Q: The target is a type 1 glutamine amidotransferase-like domain-containing protein from Alphaproteobacteria: GLDAYDLDLRAYFGRPRDLLAELERTRLVWAVGGNAFLLRRAMRQSGFDALAPGLIWAERLVYGGWSAGACVAAPSLRGLELMDDPAVQADGYDPEPVWEGLGLIDAAIVPHYRSDHAEAEAAERAAAFMAARGIPHRTLRDGDVLIQNGETLELHAGRT

The starting binder is a nanobody: QVQLQESGGGLVQPGGSLRLSCAASGLGDIPISMSWYRQAPGKERELVATTYHLAGPEQYADSVKGRFTISRDNAKNTVSLQMNSLKPEDTAVYYCNLKGIDDDGIVDYWGQGTQVTVSS

Modelled complex:
Amino acid sequence: GLDAYDLDLRAYFGRPRDLLAELERTRLVWAVGGNAFLLRRAMRQSGFDALAPGLIWAERLVYGGWSAGACVAAPSLRGLELMDDPAVQADGYDPEPVWEGLGLIDAAIVPHYRSDHAEAEAAERAAAFMAARGIPHRTLRDGDVLIQNGETLELHAGRT
Amino acid sequence: QVQLQESGGGLVQPGGSLRLSCAASGLGDIPISMSWYRQAPGKERELVATTYHLAGPEQYADSVKGRFTISRDNAKNTVSLQMNSLKPEDTAVYYCNLKGIDDDGIVDYWGQGTQVTVSS
């Protein structure tokens, strides 16, 4: 049957060959919340950001995510410093933030927009920042889903 | 070890075409992708197009979609960039990149660059 397990990118820091082998056995990765800048650094330091896009475009791997996991799929994390601290430090992580996103979609993601969530006010500020600078972005209320199907990016609105 | 040599740059009028080539040698590493980047004077280097070692659709910067085509010739270890409908904004040094895995992790290899100038 199907197995679900935690994929801890920290176990793969400096070990991209091991990560590649694991991703080749995996059909779906679901990236969860937290600080988007820490997640993005983990993806750089493990090699996930170099390895996963090719697998995704070859349709050997499906990527999904919530909150931070959605944000890192964008072209850039610029604007998200209004929601998450880019300078947060953690043991074993390289100290410098990675501002480039994975580039899996062509717009920035602002999660928790006008939602019953502690970050809703920060999300409004991030969306305003992006709008003022002409940064393409999509706001997601909790329950909204964005689906990338080939070259098409579709918003499927959830309940309000 | 891995060495990349670009060719095919030059001067062309707006609306014209060029084909860049990048010959790769020393491919002992596990390849992930090959890409073209460009850098105009006083600007940061930007990604133009990527082809992945695994089969799948090539990826393009929005500014070049529909005009540029990246392709790979495995028999010659060559990646090419066909550039059509060129605009003055495409003027830049174009660099070939190979991303791979070696004993030290994820590595990027770069060519020396080839100049493309689009001018009337």
């Amino acid at each position: 049957g199907l197995d679900a397990y935690d994929l801890d990118l920290r176990a793969y820091f400096g070990r991209p060959r091991d990560l590649l082998a694991e991703l080749e056995r995996t059909r779906l990765v679901w990236a969860v919340g937290g600080n988007a800048f820490l997640l993005r650094r983990a993806m750089r330091q493990s090699g996930f950001d170099a390895l996963a896009p090719g697998l995704i475009w070859a349709e050997r791997l499906v990527y999904g995510g919530w909150s931070a996991g959605a944000c890192v799929a964008a072209p850039s994390l610029r604007g998200l410093e209004l929601m998450d601290d880019p300078a947060v430090q953690a043991d074993g992580y390289d100290p410098e933030p990675v501002w480039e996103g994975l580039g899996l979609i062509d717009a920035a993601i602002v999660p928790h927009y006008r939602s019953d969530h502690a970050e809703a006010e920060a999300a409004e500020r991030a969306a305003a920042f992006m709008a003022a600078r002409g940064i393409p972005h999509r706001t997601l209320r909790d329950g909204d889903v964005l689906i990338q199907n080939g070259e098409t990016l579709e918003l499927h609105a959830g309940r309000t | 070890q891995v060495q990349l040599q670009e060719s095919g740059g030059g001067l062309v009028q707006p609306g014209g075409s060029l084909r860049l080539s990048c010959a790769a040698s020393g491919l002992g590493d596990i390849p992930i992708s090959m890409s073209w980047y460009r850098q105009a004077p006083g600007k940061e280097r930007e990604l133009v197009a990527t082809t992945y070692h695994l089969a799948g659709p090539e990826q393009y910067a929005d500014s070049v979609k529909g005009r540029f085509t990246i392709s790979r010739d495995n028999a010659k270890n060559t990646v090419s960039l066909q550039m059509n409908s060129l605009k003055p904004e495409d003027t830049a040094v174009y660099y070939c990149n190979l991303k791979g895995i070696d004993d030290d992790g994820i590595v990027d290899y770069w060519g020396q660059g080839t100049q493309v100038t689009v001018s009337s």

How does it sit?

A: Its CDR2 residues Y52, L54, P57 and Q59 cover the target's helical stretch from P53 to W57. From CDR1 and CDR3, I30, I32, I101 and I106 lie against a patch including target P16, R17, A50 and L51, while binder D103 forms a salt bridge with that arginine. Numbering runs sequentially along each chain. All structures and binding effects here are predictions and may be mistaken.

Q: Is the mutant with I30→P, Y52→D and D102→E predicted to strengthen or weaken binding?

A: Predicted to weaken it. Binder Y52 loses the ring that lies against target P53, G54 and W57, and aspartate probably suits that nonpolar surface poorly. The mutant cannot be placed reliably, however, and any of its mutations could contribute.

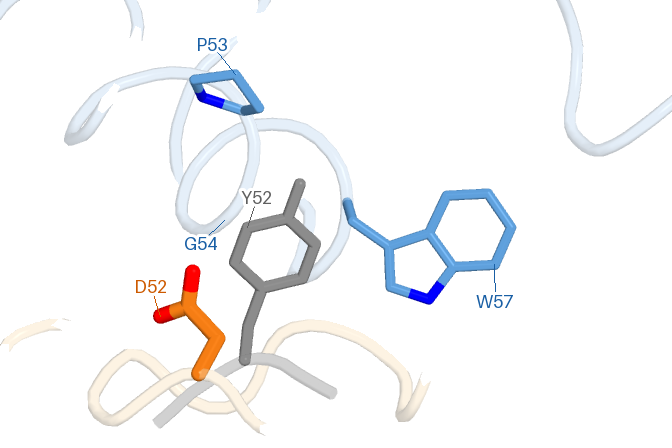
Binder Y52→D beside target P53, G54 and W57, with the old side chain gray, the new one orange and target residues blue. Dashes in these pictures mark polar contacts in a single prediction; the description keeps to bonds found in a majority of the models.

Q: Is predicted binding gained or reduced with I30→Q, Y52→L and I101→Y?

A: Greatly reduced. Both binder isoleucines originally touch target R17, and I101 also meets target L51. Polar glutamine or bulky tyrosine may fit badly there, though the new contacts are uncertain and the binder's Y52 ring is gone too.

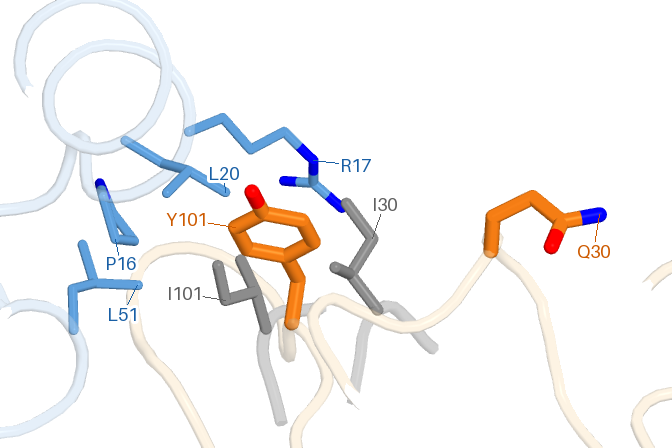
Binder I101→Y and I30→Q with target P16, R17, L20 and L51.

Q: Does D108→N retain, exceed or fall short of the starting design's predicted binding?

A: It falls short. Binder D108, in CDR3, has no stable contact with the target, and the mutant has no dependable placement, so contacts don't explain the loss.

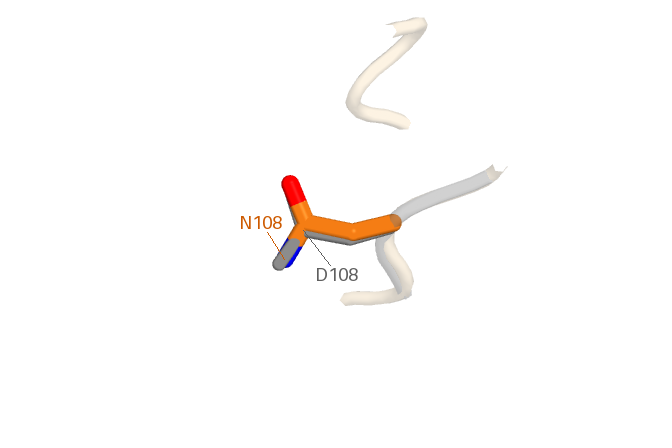
Binder D108→N, with no target residue near enough to draw.

Q: Does D103→S push the expected affinity up or down?

A: Neither direction, it seems. Serine gives up the salt bridge to target R17, which suggests that this pairing adds little overall. The starting design remains the best so far.

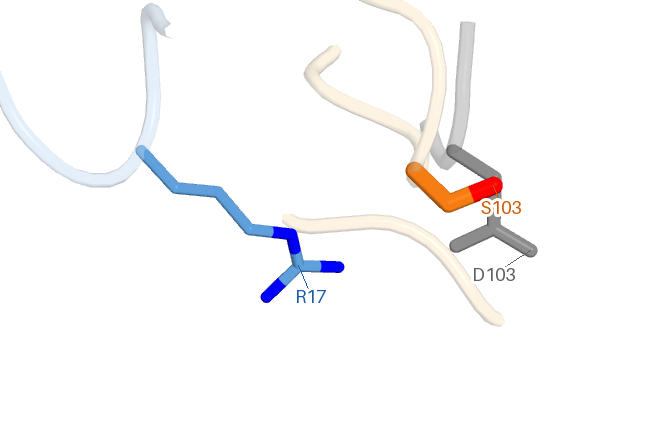
Binder D103→S beside target R17.

Q: Does modelled binding get worse or better with I30→P, G56→I and D103→N?

A: Much worse, most likely. Binder G56, in CDR2, only grazes target W57 and A58. Replacing a glycine and introducing a proline both restrict the backbone and might distort the loops, but no trustworthy arrangement emerges to show this.

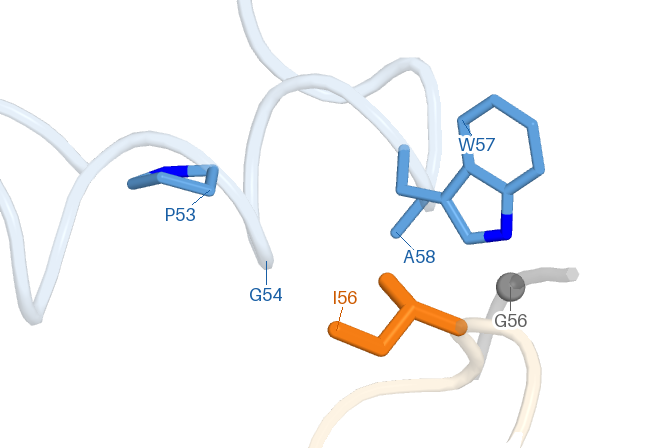
Binder G56→I with target P53, G54, W57 and A58.

Q: Are Y52→Q, I101→G and D103→Y together predicted to strengthen or weaken binding?

A: To weaken it sharply. The binder gives up both the ring against target W57 and the isoleucine against target R17 and L51. Thinner packing on both patches is a plausible cause, although where this mutant sits is unclear.

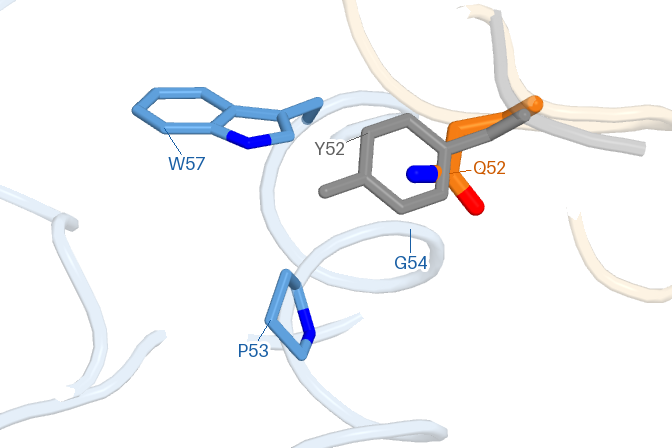
Binder Y52→Q, overlaid on the earlier design's pose, with target P53, G54 and W57.

Q: Is computed binding gained or reduced with Y52→E, Q59→A and D102→F?

A: Reduced, by a lot. Binder Y52 and Q59 both rest on target W57, and a charged glutamate and a short alanine would probably cover it less well. That is an inference, as the mutant's position is unresolved.

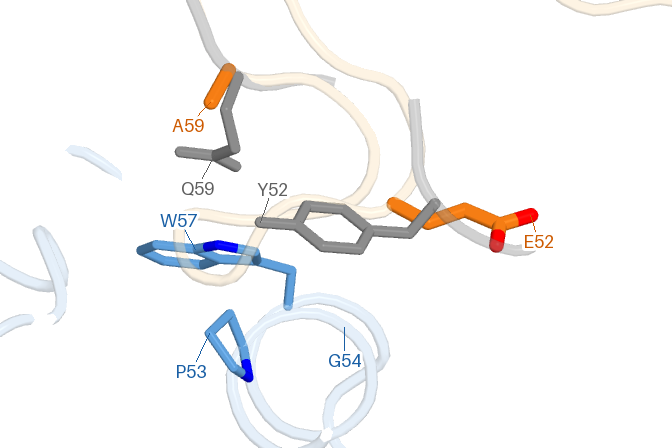
Binder Y52→E and Q59→A, overlaid on the earlier design's pose, with target P53, G54 and W57.

Q: Does A55→G retain, exceed or fall short of the predicted binding of the best design so far?

A: It exceeds it, and the mutation is carried forward. This CDR2 position only brushes target W57 and A58 before and after, so its own contacts don't explain the gain. Glycine may let the loop adopt a more comfortable shape.

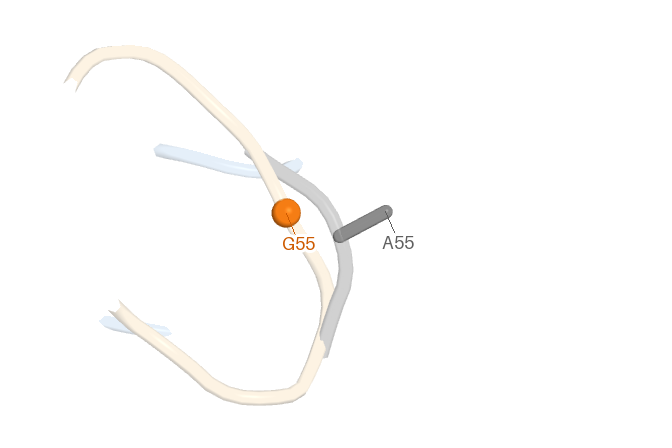
Binder A55→G, with no target residue close enough to show.

Q: On that new background, do I30→K, G56→I and I106→L push predicted affinity up or down?

A: Far down. Lysine brings a positive charge where binder I30 meets target R17 and L20, and leucine reshapes the side chain lying on target P16, G47, A50 and L51. Either could hurt, as could losing binder G56, but the new contacts are too uncertain to read.

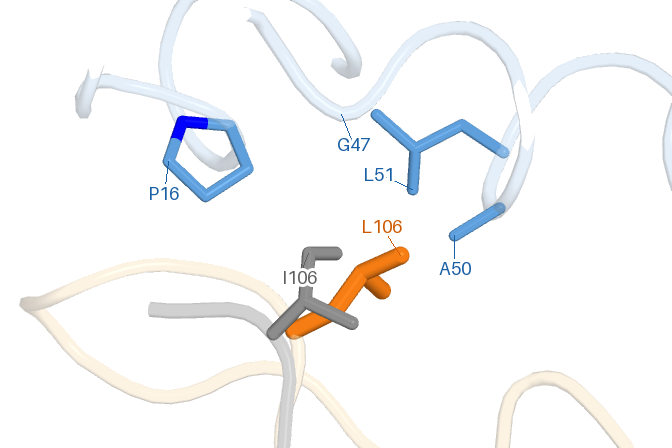
Binder I106→L, overlaid on the earlier design's pose, with target P16, G47, A50 and L51.

Q: Does modelled binding get worse or better with G56→D alone?

A: Much worse, most likely. The aspartate finds no lasting partner. Elsewhere, binder I101 gains a backbone hydrogen bond to target R17 but leaves target L20 and L51, and binder I30 also leaves L20. A change in CDR2 seems to disturb packing across the interface.

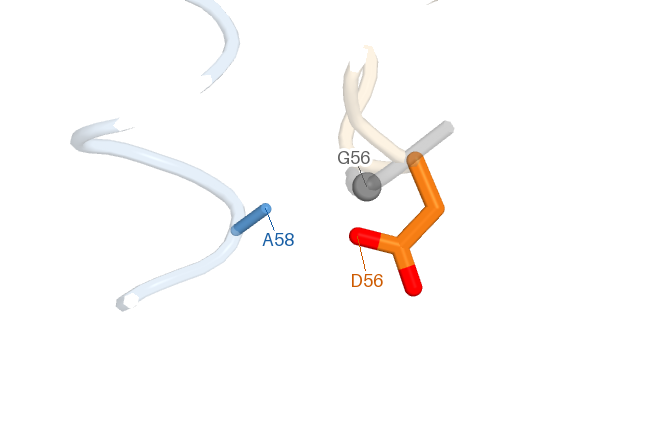
Binder G56→D near target A58, with the old binder overlaid on the new pose.

Q: Is the mutant with I30→F, I101→N and G105→D predicted to strengthen or weaken binding?

A: To weaken it greatly. Binder I101 sits against target P16, R17, L20 and L51, a largely greasy site that probably disfavors asparagine. Added bulk at binder position 30 or charge near target P16 could also matter, and the mutant has no convincing placement.

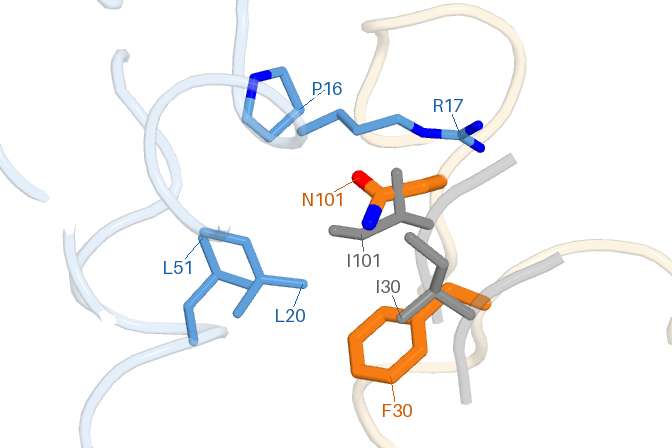
Binder I101→N and I30→F with target P16, R17, L20 and L51.

Q: Is predicted binding gained or reduced with D29→E, L54→M and G55→Y?

A: Heavily reduced. Binder E29 keeps the salt bridge to target R17, and the new tyrosine hydrogen-bonds to target E24 while touching target G54, L55, A58 and R60. But methionine loses the contact with target L55, binder I30 and I101 leave target L20, and I101 leaves target L51. The added contacts apparently cannot compensate.

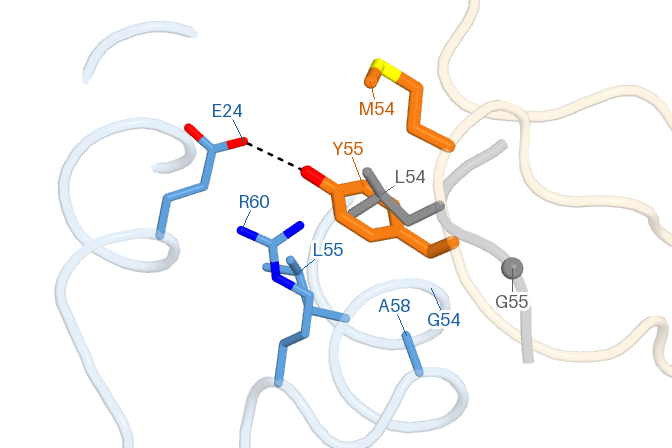
Binder G55→Y and L54→M with target E24, G54, L55, A58 and R60.

Q: Does G56→S retain, exceed or fall short of the computed binding of the best design so far?

A: It falls far short. Serine sits more closely against target W57 and A58, yet binder I30, Y52 and I101 lose contact with target L20, P53 and P16, respectively. Since both serine and aspartate are costly, this position may need glycine's small size or backbone freedom.

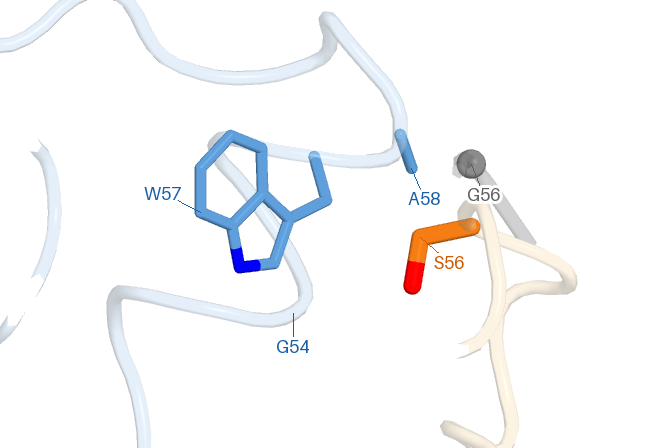
Binder G56→S with target G54, W57 and A58.

Q: Do H53→F, L54→V and I101→L push the expected affinity up or down?

A: Up, and all three are carried forward. Binder V54 meets target G54 and R60 in place of target L55. Binder L101 keeps target P16, R17 and L20 but not L51, and binder position 53 has no stable contact either way. The nonpolar replacements may fit better, but none can be credited separately.

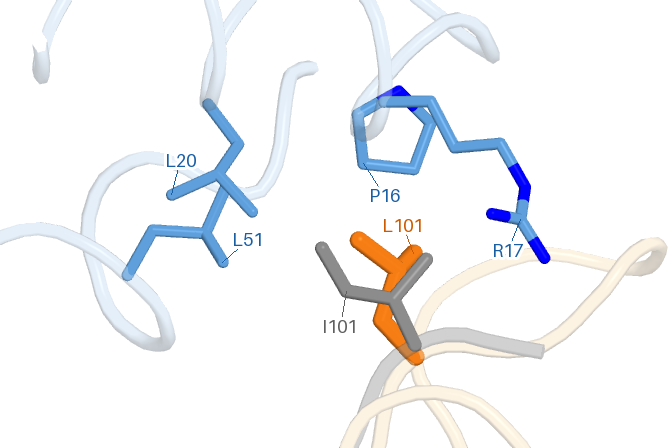
Binder I101→L with target P16, R17, L20 and L51.

Q: From there, does modelled binding get worse or better with K99→I?

A: Much worse, most likely. Binder K99, in CDR3, lies against target A50, whereas isoleucine holds no contact, and the salt bridge from binder D29 to target R17 disappears too. Lysine's long, flexible chain may offer reach that branched isoleucine lacks.

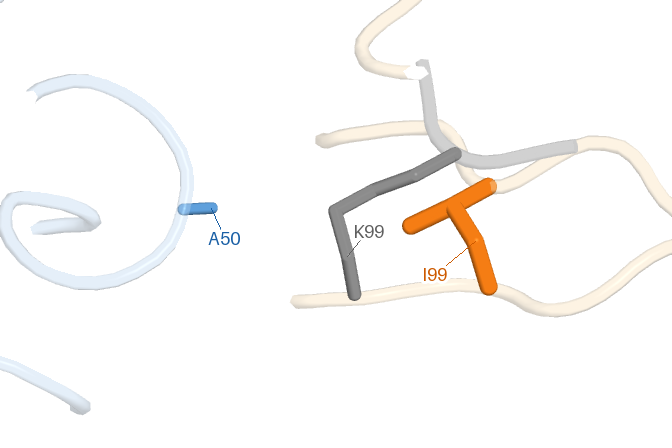
Binder K99→I beside target A50.

Q: Is K99→I together with D102→E and D103→G predicted to strengthen or weaken binding?

A: To weaken it greatly. The binder sits differently, with its I99 on target L20 instead of A50, and its residues 102 and 103 lose touch with target R17. K99→I is damaging alone, so it may account for much of this.

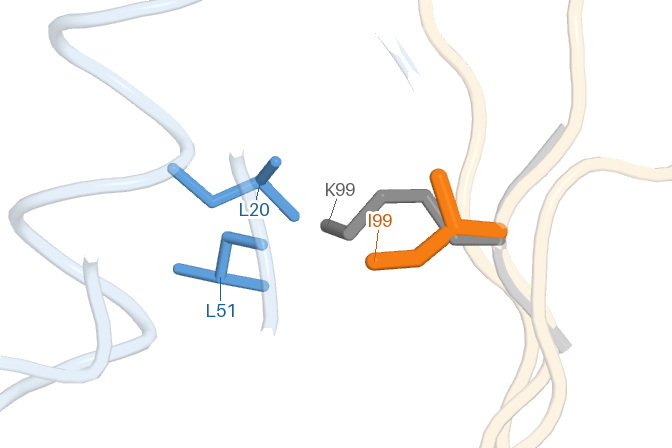
Binder K99→I with target L20 and L51, the old binder overlaid on the new pose.

Q: Which design is best overall?

A: The one carrying H53→F, L54→V, A55→G and I101→L: QVQLQESGGGLVQPGGSLRLSCAASGLGDIPISMSWYRQAPGKERELVATTYFVGGPEQYADSVKGRFTISRDNAKNTVSLQMNSLKPEDTAVYYCNLKGLDDDGIVDYWGQGTQVTVSS

It is predicted to bind far better than the starting design, with moderate confidence in the modelled interface.

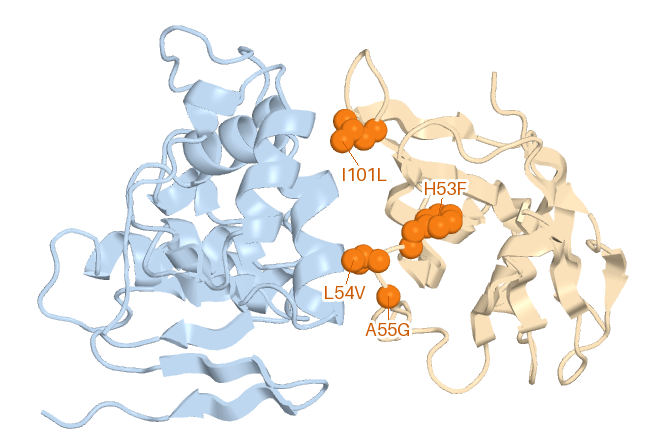
The final complex, with the target pale blue, the binder pale orange and side chains that differ from the start as orange spheres.

Q: What does this target want from a binder?

A: The predictions favor mostly nonpolar coverage of two patches. Around target P53, G54, W57 and R60, that means binder Y52, V54, P57 and Q59, with glycines at binder positions 55 and 56. An aromatic ring at 52 looks useful, although it is never changed alone.

Around target P16, R17, L20, A50 and L51, they favor aliphatic side chains at binder positions 30, 32, 101 and 106, plus lysine at 99. Binder D29 and D103 pair with target R17, though D103 appears replaceable by serine in the starting design.

On the binder, they argue against adding a side chain at 56, putting isoleucine at 99 or swapping D108 for asparagine. More tentatively, since the evidence comes from combined mutations, they disfavor polar or aromatic replacements at 30 and 101, and new contacts that come at the expense of packing against target L20.